# Nanobody mutations at the surface of TOM20

The target was the mitochondrial import receptor subunit TOM20 from Pezizomycotina.

Target sequence: MERAVKEEAEAQGAMQREVIKKVVQQAKDEGFPTDLEDKESYFMSQVAQGEALTGEDPIEAALCFYKALKVYPQPKDLISIYDKTVPKEVLEILAEMVALDAGLKLGTFTGEGAPAESHGVE

Starting nanobody, numbered sequentially along the chain: QVQLQESGGGLVQAGGSLRLSCAASGGSRKIFSAAWFRQAPGKAREFAAGIIVIFSLTDYEDSVKGRFTISRDNAKNTMYLQMNSLKPEDTAVYYCAATTGTAGLDISDESIYDYWGKGTQVTVSS

The two are predicted to dock like this:
Amino acid sequence: MERAVKEEAEAQGAMQREVIKKVVQQAKDEGFPTDLEDKESYFMSQVAQGEALTGEDPIEAALCFYKALKVYPQPKDLISIYDKTVPKEVLEILAEMVALDAGLKLGTFTGEGAPAESHGVE
Amino acid sequence: QVQLQESGGGLVQAGGSLRLSCAASGGSRKIFSAAWFRQAPGKAREFAAGIIVIFSLTDYEDSVKGRFTISRDNAKNTMYLQMNSLKPEDTAVYYCAATTGTAGLDISDESIYDYWGKGTQVTVSS
Repeated sequence: MERAVKEEAEAQGAMQREVIKKVVQQAKDEGFPTDLEDKESYFMSQVAQGEALTGEDPIEAALCFYKALKVYPQPKDLISIYDKTVPKEVLEILAEMVALDAGLKLGTFTGEGAPAESHGVE
Repeated sequence: QVQLQESGGGLVQAGGSLRLSCAASGGSRKIFSAAWFRQAPGKAREFAAGIIVIFSLTDYEDSVKGRFTISRDNAKNTMYLQMNSLKPEDTAVYYCAATTGTAGLDISDESIYDYWGKGTQVTVSS
């Protein structure tokens, strides 16, 4: 009984990581606005959606916060707000999403002072 | 252009309560951050309480923590400051301030706010 429950939990974790990879890649393929006014509108929309999804769909909530982070001009400032306002479960998923995006270069967020996704080279 | 109108100021005895209101009108953009600043006679204007609206994240000056509460009514586009356990030191003109800019994350920083009310006097007598 306990072994079967543990094996199911590990399979769920592996499945979750694959879903996270897929939705992050889909977001990158869709692209992000480049114009300042469009970035501001997109940011507000994604944060609002993420707040509404918190507690209902943690992966989709985290994806919204990731998308907002991609267009915010000072992402470290936004991360400090997320740290105060976003539930820990969602933050952990968001950290995985950020780690998959080398373009963000937010080493402090993904490791809280540790290297980014290429940590083995450092 | 966003226009801000404060109300609810007045004279109150120490230990009393007041509720300030800041009604926002005009403008096509949603308010991103809002705050109350206060200016006592002969002093610089200082932050009292603020909110990042979309995050419902509030912050307070240390001297008012536990006594003042900032809140919003999104349907009325109105911000409130509930002031309890008032002290003579709280005597000041209270200004509401707002920004529609999404860079407005440092809510205690007076420079982020684009729109200001004309202020409402709060006087706390001994």

Nothing here was measured in the laboratory; all structures and effects on binding are computed predictions.

## The helical surface and the Y72 loop

We began with the starting nanobody as the reference, and its CDR1 mutation F32V was predicted to destabilize the complex severely. F32 had rested against F43 and M44 on a target helix, but with valine no reliable pose emerged. The small, branched side chain probably could not cover that hydrophobic patch.

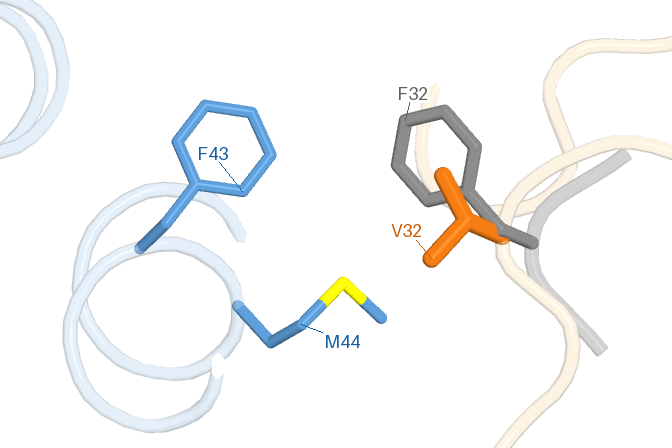
F32V beside target F43 and M44, with the old side chain in gray, the new one in orange and target residues in blue. The close-ups each come from a single predicted structure, whose polar contacts are dashed; the description keeps to bonds found in a majority of the models.

With F32L, predicted binding was again greatly reduced, and the nanobody could not be placed with confidence. Leucine is hydrophobic and longer than valine, so the result suggested that target F43 and M44 needed something more specific, perhaps a flat ring.

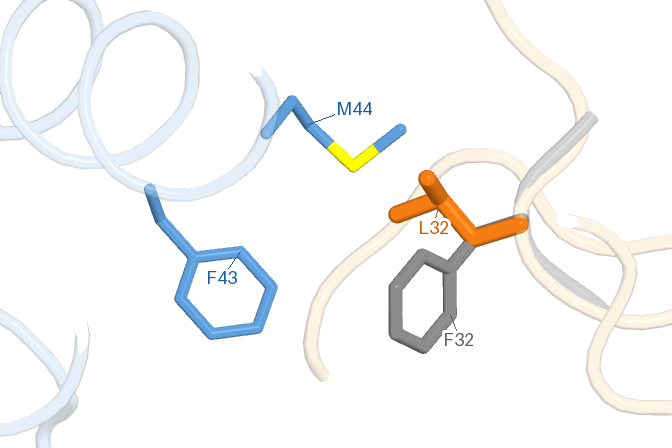
F32L, laid onto the earlier design's pose, with target F43 and M44.

In CDR3, T102D had a strongly negative predicted effect. The threonine had touched target E40, F43 and M44 and formed a backbone hydrogen bond to Y72. The aspartate design had no dependable pose, plausibly because it put a negative charge near E40 and against nonpolar side chains.

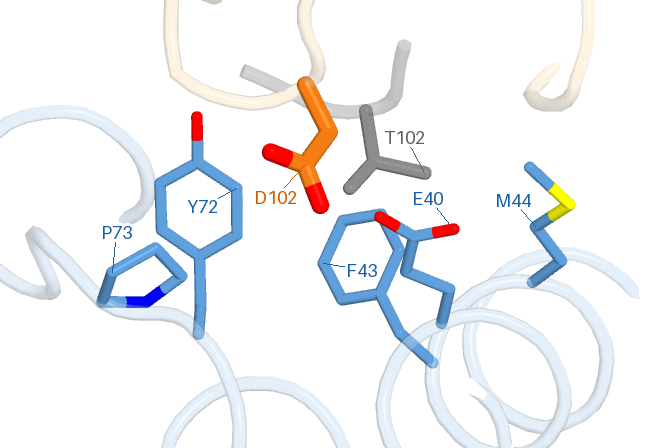
T102D among target E40, F43, M44, Y72 and P73.

Back in CDR1, F32R was predicted to be highly deleterious. The contacts with target F43 and M44 gave way to an uncertain binding mode. Arginine has length, but its flexible chain and charged tip were probably a poor substitute for the phenyl ring.

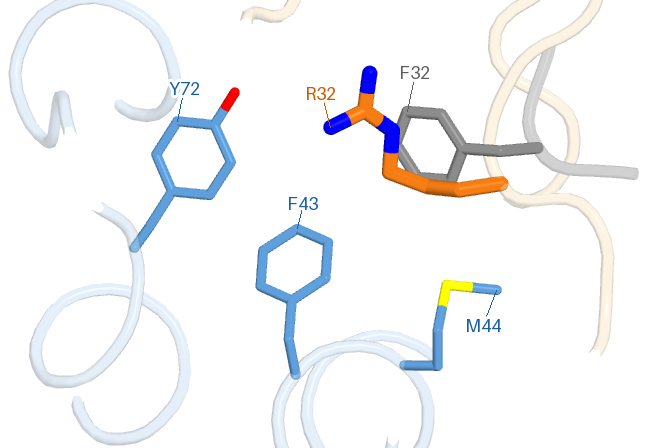
F32R near target F43, M44 and Y72.

The CDR2 mutation F55V was far inferior by the score. F55 had bridged target V47 and the helical stretch bearing L78, I81, Y82 and T85. With valine the pose became unreliable, which suggested that spanning this largely hydrophobic surface took a big side chain.

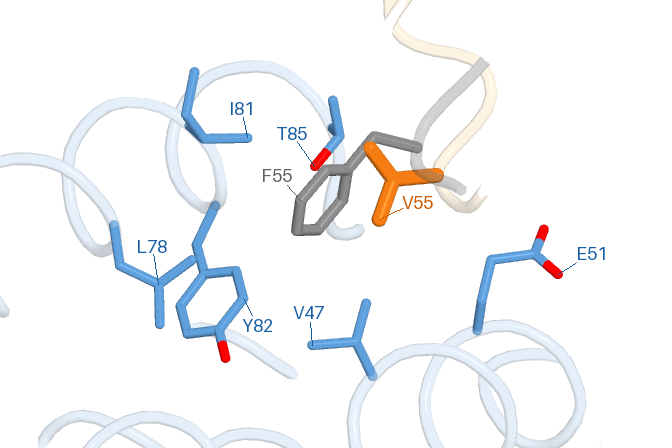
F55V with target V47, E51, L78, I81, Y82 and T85.

Predicted binding also fell sharply with L105R, in CDR3. The leucine had lain against target Y72, D77 and I81. Arginine might in principle have paired with D77, yet no trustworthy pose was found. Nonpolar contact with Y72 and I81 may have mattered more.

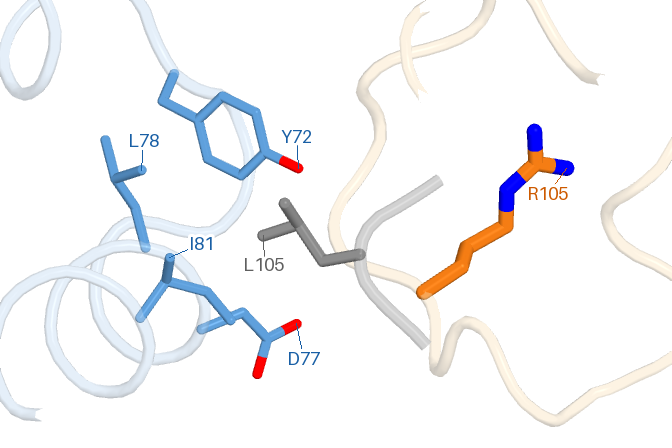
L105R, overlaid on the earlier design's pose, with target Y72, D77, L78 and I81.

At the same position, L105Q was predicted to destabilize the complex greatly, again leaving the pose undetermined. Glutamine is uncharged and near leucine in size, so these designs together pointed to polarity as the likely problem beside target Y72 and I81.

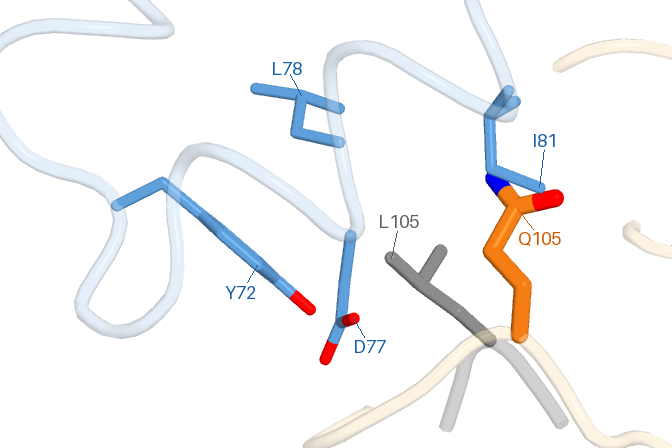
L105Q, overlaid on the earlier design's pose, near target Y72, D77, L78 and I81.

For I54T, in CDR2, the predicted effect was negative. Isoleucine had covered target M44, V47 and A48, whereas threonine retained only V47. The shorter, more polar side chain apparently left part of this hydrophobic helix face uncovered.

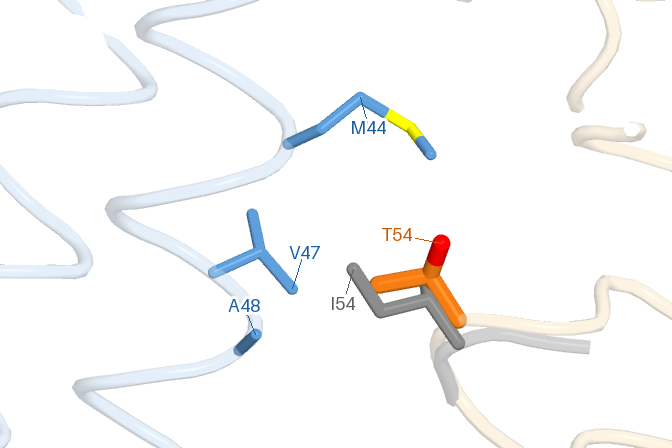
I54T facing target M44, V47 and A48.

The CDR1 mutation F32W greatly reduced predicted binding. Tryptophan kept the aromatic character, but no convincing pose replaced the original packing on target F43 and M44. A ring alone was evidently insufficient, and the site seemed to want phenylalanine's particular size and shape.

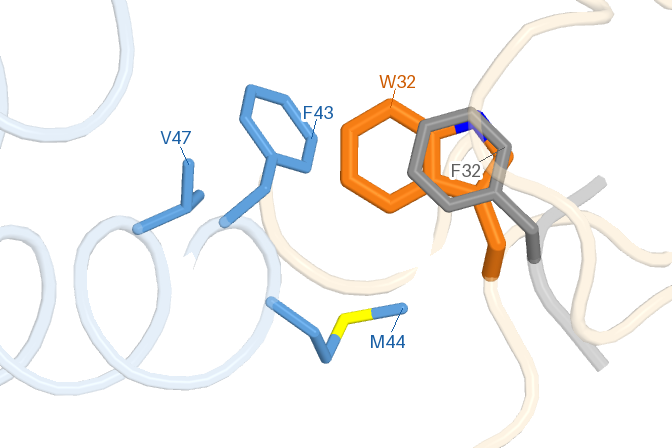
F32W beside target F43, M44 and V47.

Returning to CDR2, I54R was predicted to be strongly deleterious, and its placement on the target was unresolved. Target M44, V47 and A48, which the isoleucine had contacted, offer no partner for a charge. As with threonine, losing hydrophobic fit was the likely cost.

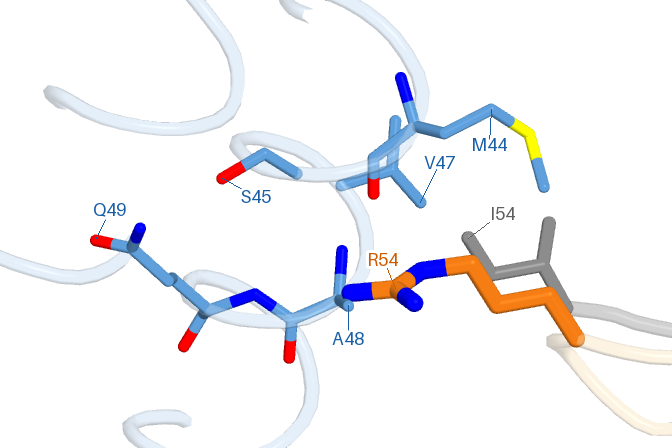
I54R, laid onto the earlier design's pose, with target M44, S45, V47, A48 and Q49.

## CDR1 at the edge of the interface

With K30S, predicted binding improved, and this design became the reference. Neither the lysine nor the serine made lasting contact with the target, so the contacts did not explain the gain. An indirect effect on the CDR1 loop was possible.

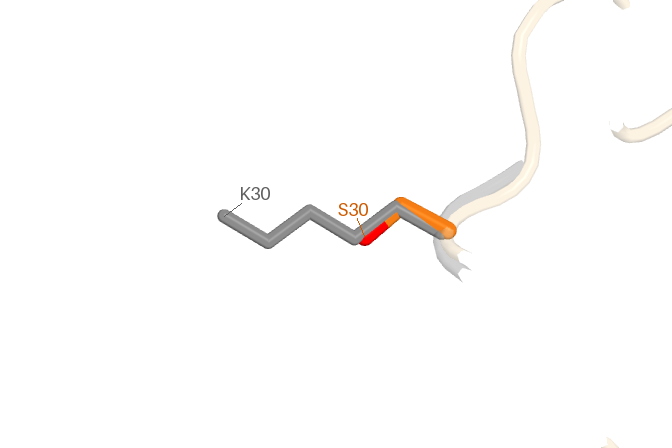
K30S, with no target residue close enough to be drawn.

## The hydrophobic face around V47 and I81

On the K30S background, F55L was inferior by the score. In the reference, F55 touched target V47, L78, I81 and Y82. Leucine kept V47 and gained packing and a backbone hydrogen bond with T85, while binder I52 picked up I81. These additions apparently did not make up for the ring's reach to L78 and Y82, consistent with the valine result.

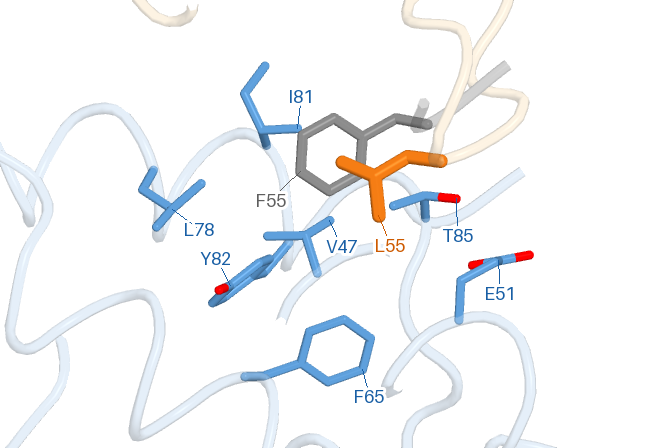
F55L among target V47, E51, F65, L78, I81, Y82 and T85.

## The region around F43 and Y72

The CDR3 mutation T102W was predicted to stabilize the complex. In the reference, threonine contacted target F43 and M44, with a backbone hydrogen bond to Y72. Tryptophan gave up M44 but kept that bond, added a backbone hydrogen bond to E40, and packed against K39, E40, F43, V71, Y72 and P73. Its broad ring system probably helped by joining helix and loop with a largely nonpolar surface, which aspartate could not supply. K30S/T102W became the reference.

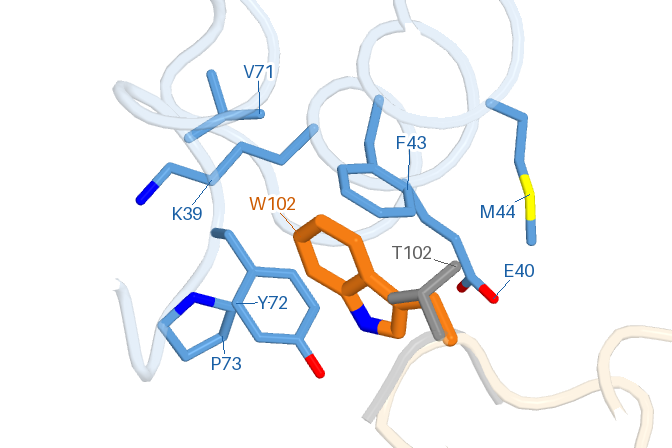
T102W with target K39, E40, F43, M44, V71, Y72 and P73.

Against that reference, F32I in CDR1 had a strongly negative predicted effect. Isoleucine still touched target M44 but lost F43, and binder L105 lost its contact with target D77. This supported the idea that phenylalanine fitted F43 particularly well and might also help seat the rest of the interface.

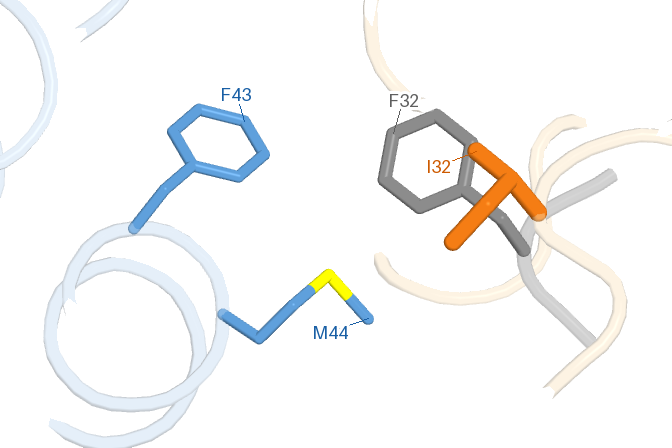
F32I next to target F43 and M44.

In CDR3, A103T was predicted to be beneficial and was carried forward. Alanine had only grazed target Y72, whereas threonine packed against both Y72 and P73. The somewhat larger side chain probably filled spare room along this loop.

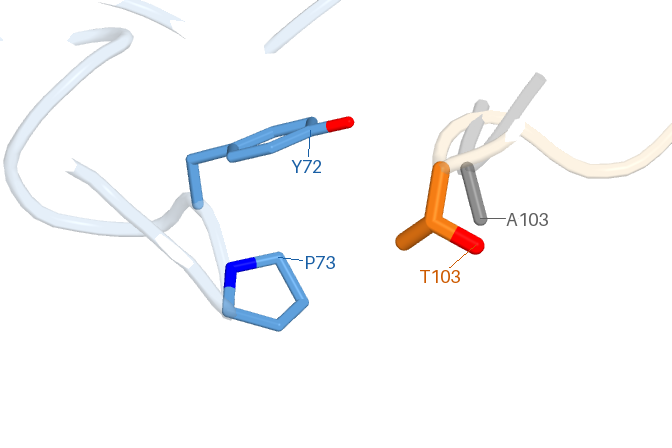
A103T beside target Y72 and P73.

## The whole interface

The best design overall was K30S/T102W/A103T. Its predicted binding was greatly improved over the starting nanobody, and its interface was modelled with confidence.

Final sequence: QVQLQESGGGLVQAGGSLRLSCAASGGSRSIFSAAWFRQAPGKAREFAAGIIVIFSLTDYEDSVKGRFTISRDNAKNTMYLQMNSLKPEDTAVYYCAATTGWTGLDISDESIYDYWGKGTQVTVSS

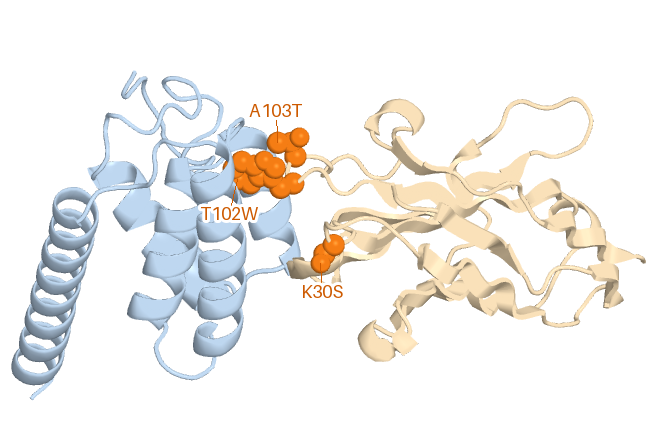
The final complex, with the target in pale blue, the binder in pale orange and side chains that differ from the start as orange spheres.

What did this target want from a binder? The predictions favored close hydrophobic packing across its helices and the Y72 loop. Binder position 32 needed phenylalanine against target F43 and M44, since smaller, larger and charged replacements were all deleterious. Position 55 also favored phenylalanine, reaching from target V47 to L78, I81 and Y82. Nonpolar side chains suited binder I54, on target M44 and V47, and binder L105, on target Y72, D77 and I81.

The room for added bulk lay in CDR3, where the predictions favored tryptophan at 102, between the target's E40 helix and Y72 loop, and threonine at 103, against Y72 and P73. Serine was preferred to lysine at binder position 30, for reasons that remained unclear. Binder R29 formed a salt bridge with target E40, and binder I52 and L57 packed on the I81 helix, though none of these was varied.

The predictions argued against shrinking either phenylalanine, placing polar side chains at 54 or 105, and introducing charge at 32, 54, 102 or 105, even with an oppositely charged target residue nearby.